The starting design was a 93-residue helical minibinder that laid its third and fourth helices against the target, the DPH-type MB domain of diphthamide biosynthesis protein 4 from Candida glabrata.

Target sequence: GLDEFNLDEFEFNEEKLEYVMTCPRCQSGGGFVLSEDMLEECIEDGLTESEEQGYQVLTQCTACSLWLKVNFF

Starting design: NQIEEIIRNLEELIRLTEELIRLLKGGASDDEVRVVLERIMRNKAINLALRIVVRRFLRKIKNGEVTERSVRKLIRIAERFREEFKAMVAALQ

In silico complex, binder last:
């Protein structure tokens, strides 16, 4: 299964409005980047379906291609 | 005592989201909407998803980019989170 992280574990870059995390496998700084645009699209997609509490987004390290599942609510 | 504070903050969020929805449906000015959104942003119980949505809408106000579509989307999102906050209050009592 995929490794799971909470969005709270990401660092927020206020200048770019992006959540950033170092890849836990390859240690690439900024390996995972989640923009607020991507997150809002996830939130909007959830409005039209019956859903459990919380949101999930899949993201991939730009350096080593590791996939993560990132949860937030 | 901490639970009581959380409940108070959630109840404030319920009231603020109700006011936001009323203003948006009523065609209130961007300035009136901005004030309510800023109050929502300062609430300590705000969830991250609503914070993201409110922050982005505040930027649309600042840049003069508010559209009828963006207003309708905010209404739907606010209605959803209002119900989520009500459910959270009920669960904590």
């Amino acid at each position: 299964g995929l490794d799971e992280f909470n969005l709270d574990e990401f660092e927020f870059n206020e200048e770019k409005l992006e959540y950033v995390m170092t890849c836990p496998r390859c240690q690439s700084g900024g390996g995972f980047v989640l923009s607020e645009d991507m997150l809002e699209e996830c939130i909007e997609d959830g409005l039209t379906e019956s859903e459990e509490q919380g949101y999930q987004v899949l993201t991939q390290c730009t350096a080593c291609s590791l996939w993560l599942k990132v949860n937030f609510f | 005592n901490q639970i009581e504070e959380i409940i108070r903050n959630l109840e404030e969020l319920i009231r603020l989201t109700e006011e936001l929805i009323r203003l948006l449906k009523g065609g209130a000015s961007d300035d009136e909407v901005r004030v309510v959104l800023e109050r929502i942003m300062r609430n300590k119980a705000i969830n991250l998803a609503l914070r993201i949505v409110v922050r982005r809408f505040l930027r649309k106000i600042k840049n003069g980019e508010v559209t009828e579509r963006s207003v309708r989307k905010l209404i739907r999102i606010a209605e959803r989170f209002r119900e989520e906050f009500k459910a959270m209050v009920a669960a904590l009592q």

On binder helix 3, L48 and A49 made backbone hydrogen bonds to target F73, A49, I52 and V53 covered a hydrophobic patch around target L39 and I43, and R55 and R56 formed salt bridges with target E36, D37 and E40. Helix 4 reached target E44, L47 and Y55. Binding was never measured; every structure and outcome here is a computational prediction.

## Design 1

The binder mutations R76M/R80F/M88Y were annotated as affinity-neutral in the prediction. Binder R80 had rested on target L47 and Y55, R76 had grazed L47, and M88 had no consistent partner. The variant could not be placed reliably, so contacts could not explain the tie. The start remained the working design.

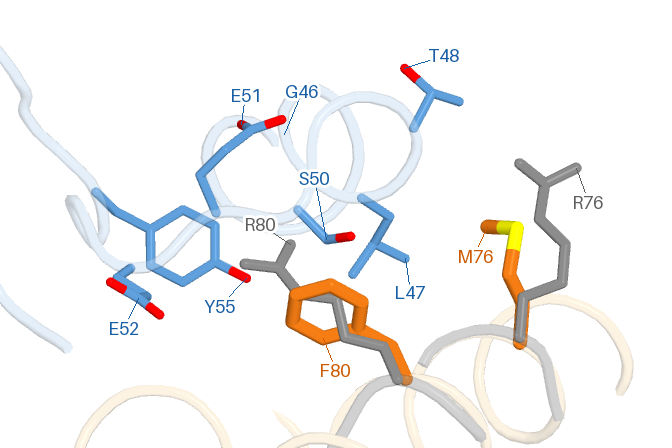
R80F and R76M near target L47, E52 and Y55, with old side chains in gray, new ones in orange and target residues in blue. Here and below, any dashes link polar atoms that lie close in one sampled model; only those that persist from model to model count as bonds in the text.

## Design 2

Variant V53N/K73Y/F81M was predicted to behave as a compromised binder and was dropped. Its placement was uncertain, but it put a polar group where binder V53 had met target I43, removed the charge paired with target E44, and replaced the ring against target Y55. Any of these could have mattered.

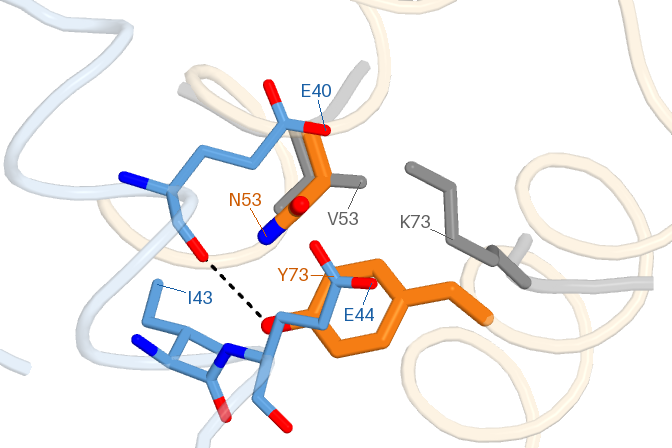
K73Y and V53N beside target E40, I43 and E44.

## Design 3

Against the target, L48Y/A49Y/F81Y was computed to be unfavorable and was discarded. Binder L48 had touched target L7, F81 had met target Y55, and little A49 had nestled among target I43, Y55 and F72. Tyrosine plausibly overfilled that last site, though three mutations and no dependable complex left this an inference.

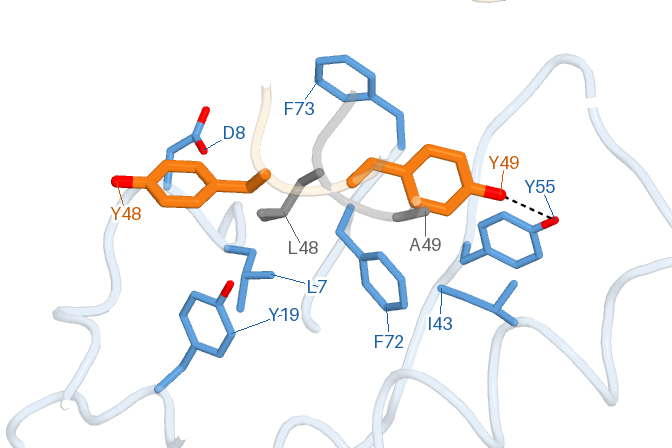
A49Y and L48Y among target L7, I43, Y55, F72 and F73.

## Design 4

The model suggested that K73Y/R76I left affinity where it was. Binder Y73 traded the salt bridge to target E44 for a hydrogen bond to E40 and packing against E40, E44 and L47, while binder I76 sat more firmly on L47 than arginine had. These exchanges apparently balanced, and neither mutation was kept.

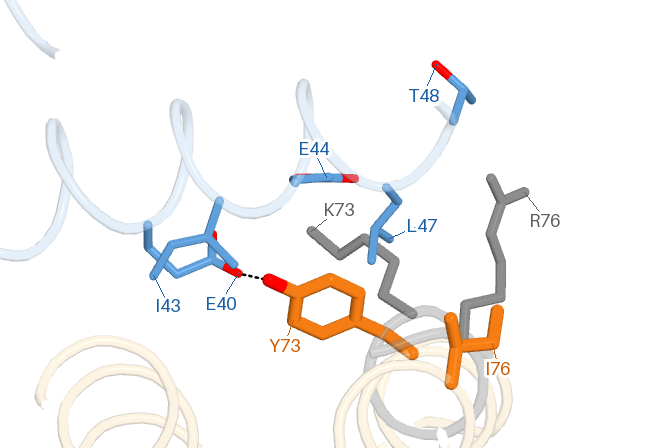
K73Y and R76I facing target E40, E44 and L47.

## Design 5

The short version for L48I/E84I/A87E: better predicted binding. Binder residue 48 shifted from target L7 to F72 and kept its backbone bond to F73. Unlike the glutamate before it, binder I84 leaned on target F73, whose backbone also gained a hydrogen bond from binder N47; E87 stayed off the interface. Hydrophobic cover for the target's aromatic end was a plausible reason. This became the working design.

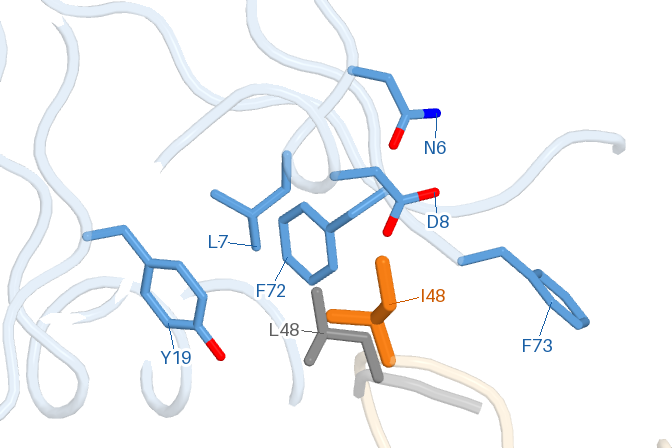
L48I near target L7, F72 and F73.

## Design 6

For R42E/N47P/E68Q, the computed verdict was neutral, and the working design stood. Binder P47 still touched target F73 but could not donate asparagine's hydrogen bond, suggesting that bond was dispensable, although added packing elsewhere may have compensated. Binder positions 42 and 68 had no lasting contacts before or after.

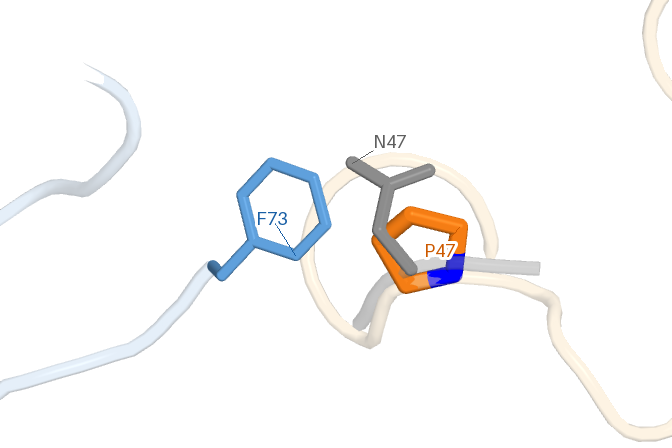
N47P beside target F73.

## Design 7

The predicted annotation for R59L/K62E/A78S was affinity-enhancing, and all three entered the working design. The contacts did not explain why. Binder L59 only brushed target L17, where arginine had packed, and positions 62 and 78 stayed out of regular contact. Elsewhere, binder I52 reached target E40, while binder N47 lost its hydrogen bond.

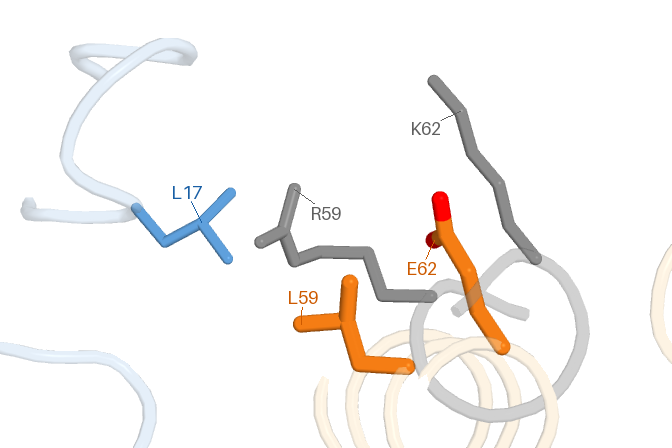
R59L and K62E with target L17.

## Design 8

Variant R51V/R80Q/I84R was modelled as equivalent to the working design and was not adopted. Binder R84 kept isoleucine's contact with target F73 and added a hydrogen bond to the backbone of target E52, so arginine's long hydrocarbon stem may have substituted adequately. Binder Q80, like R80, only skimmed the target, and position 51 remained unengaged.

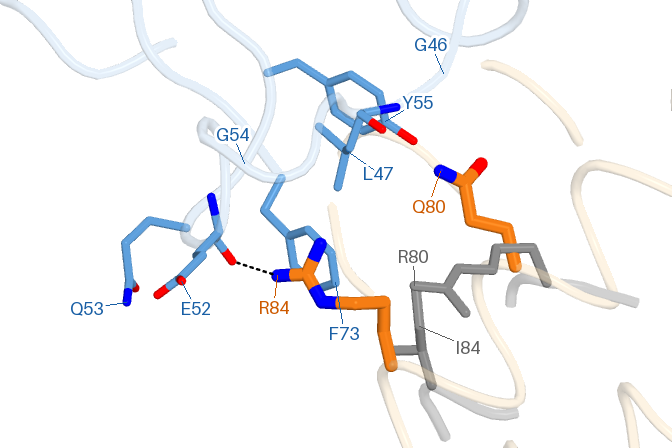
R80Q and I84R near target L47, E52, Y55 and F73.

## Design 9

R55H/I77F was predicted to be favorable for this target, and both mutations were carried forward. Binder I77 had touched only target E44, whereas F77 spread across E40, I43, E44 and L47. A broad ring can cover both hydrophobic side chains and glutamate stems. Binder H55 stayed against target F12 and E36, with a hydrogen bond replacing the salt bridge. The two contributions were not separated.

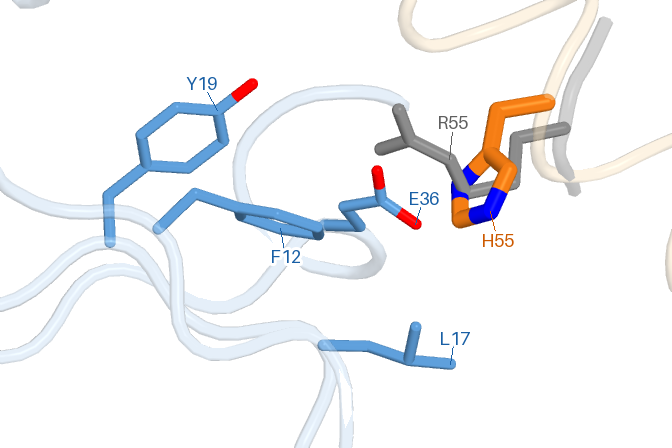
R55H among target F12, L17, Y19 and E36.

## Design 10

According to the model, Q2M/I6K/H55R left affinity lower than before, and it was set aside. Binder R55 regained its salt bridge to target E36, but binder L59 and F81 lost their packing on target L17 and I43, respectively. Binder positions 2 and 6 lay outside the interface, though an effect on the fold was possible.

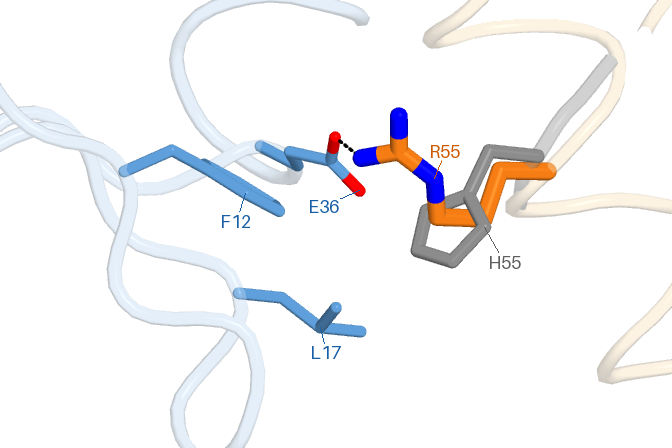
H55R with target F12, L17 and E36.

## Design 11

In short, V54A/F77I was expected to bind worse and was not kept. Of the ring's target partners, binder I77 retained only L47, and binder K73 lost its salt bridge to target E40. Reduced coverage of the target helix was a reasonable explanation, but V54A, though not in steady contact, could have loosened the binder itself.

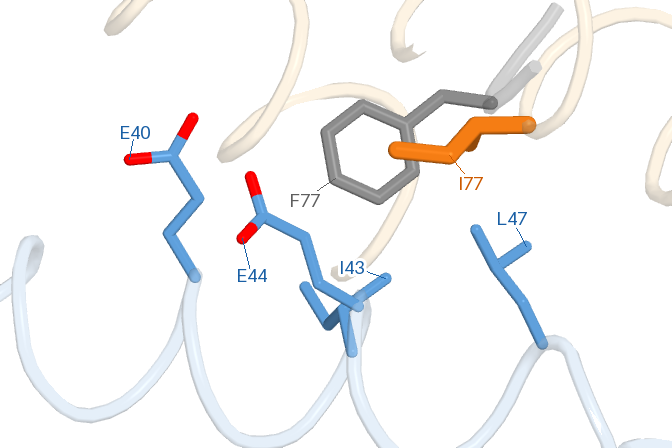
F77I opposite target E40, I43, E44 and L47.

## Design 12

The verdict on N1S/I75T was a predicted loss, leaving the working design unchanged. Neither binder position engaged the target before or after, so any cause was presumably indirect. Helix 3 gave up packing on target F12, L17 and D37, while other contacts appeared.

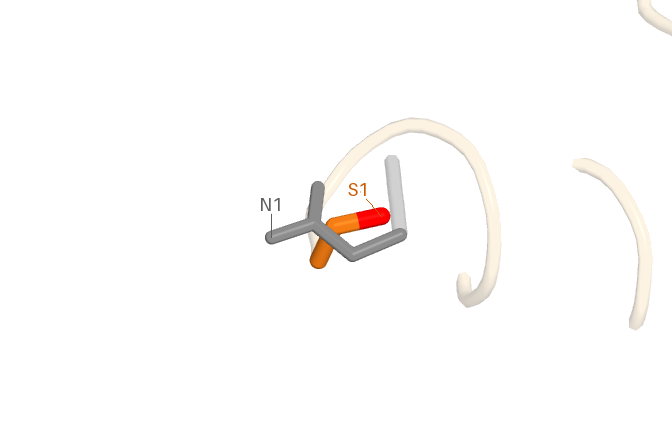
N1S, with no target residue near enough to be drawn.

## Design 13

E32A/H55R/E83D was annotated as affinity-neutral by the model and was not retained. Binder R55 again swapped histidine's hydrogen bond to target E36 for a salt bridge, while positions 32 and 83 stayed clear of the target. The same packing disappeared as in design 10, suggesting that neither H55R nor those lost contacts alone explained that earlier result.

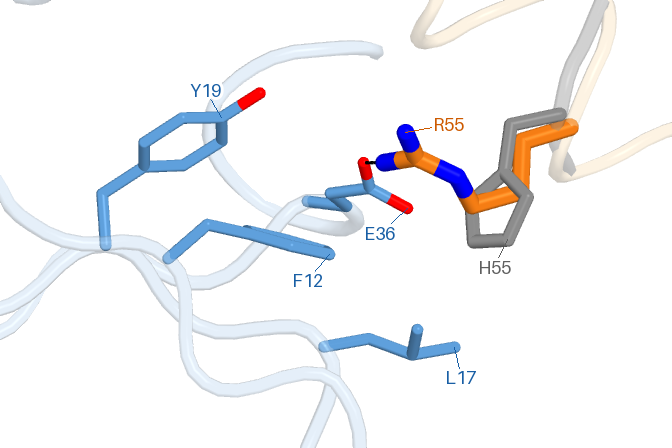
H55R near target F12, L17, Y19 and E36.

## Design 14

Variant V33I/H55R/F77I behaved as a weaker binder in the prediction and was dropped. Binder I77 merely grazed target I43 and E44. Binder R55 paired with target E36 but moved from F12 to L17, and position 33 remained outside the interface. Since H55R had been tolerated once, the missing ring was the likelier cause.

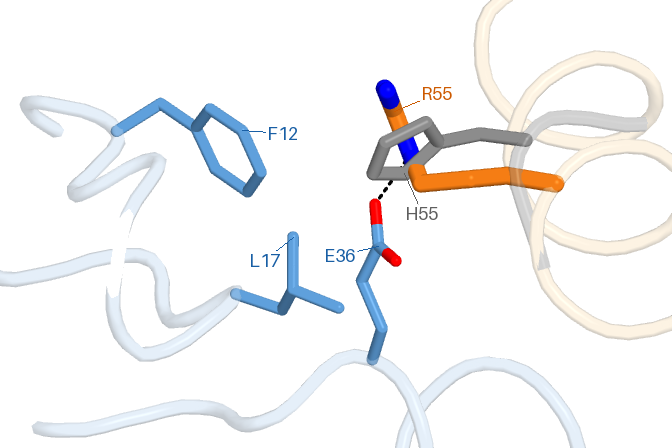
H55R beside target F12, L17 and E36.

## Design 15

With N47P/I48Q/F77I, the computed effect on binding was unfavorable, and the working design stayed. Binder P47 still met target F73, and Q48 preserved the backbone bond while adding contact with target L7. Binder I77 kept only a faint touch on target I43, again pointing to the lost ring, although the polar Q48 may have contributed.

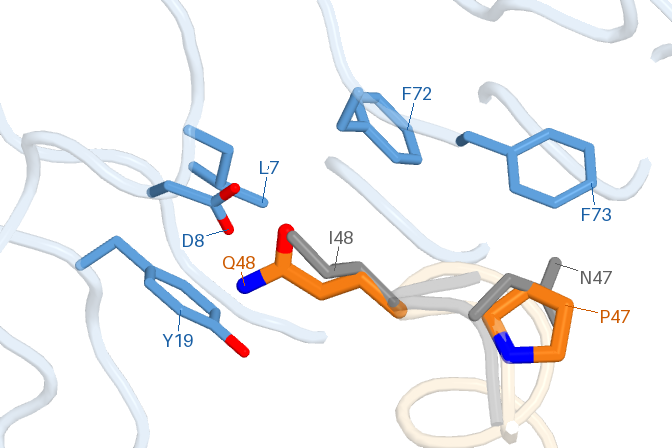
I48Q and N47P near target L7, Y19, F72 and F73.

## The resulting design

The best overall was design 9, carrying L48I/R55H/R59L/K62E/I77F/A78S/E84I/A87E. It was predicted to be far better than the start, with moderate confidence in its interface.

Final sequence: NQIEEIIRNLEELIRLTEELIRLLKGGASDDEVRVVLERIMRNKAINIALRIVVHRFLLKIENGEVTERSVRKLIRFSERFREIFKEMVAALQ

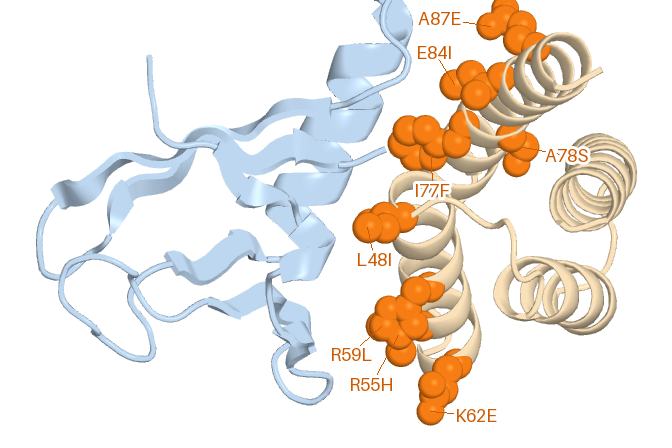
The whole final complex, with the target in pale blue, the binder in pale orange and side chains that differ from the start as orange spheres.

On binder helix 3, the predictions favored backbone bonds from positions 48 and 49 to target F73, a small residue at 49, and aliphatic side chains at 52 and 53 over target L39 and I43. Binder R56 and K73 complemented the target's acidic D37, E40 and E44, while either histidine or arginine at binder position 55 could engage target E36.

On helix 4, they favored phenylalanine at 77 across the target helix from E40 to L47, and a side chain at 84 able to lie against target F73. They argued against shrinking binder F77 to isoleucine and, more tentatively, against tyrosines at 48, 49 and 81 or a polar residue at 53. Because mutations always came in groups, each preference remained an inference.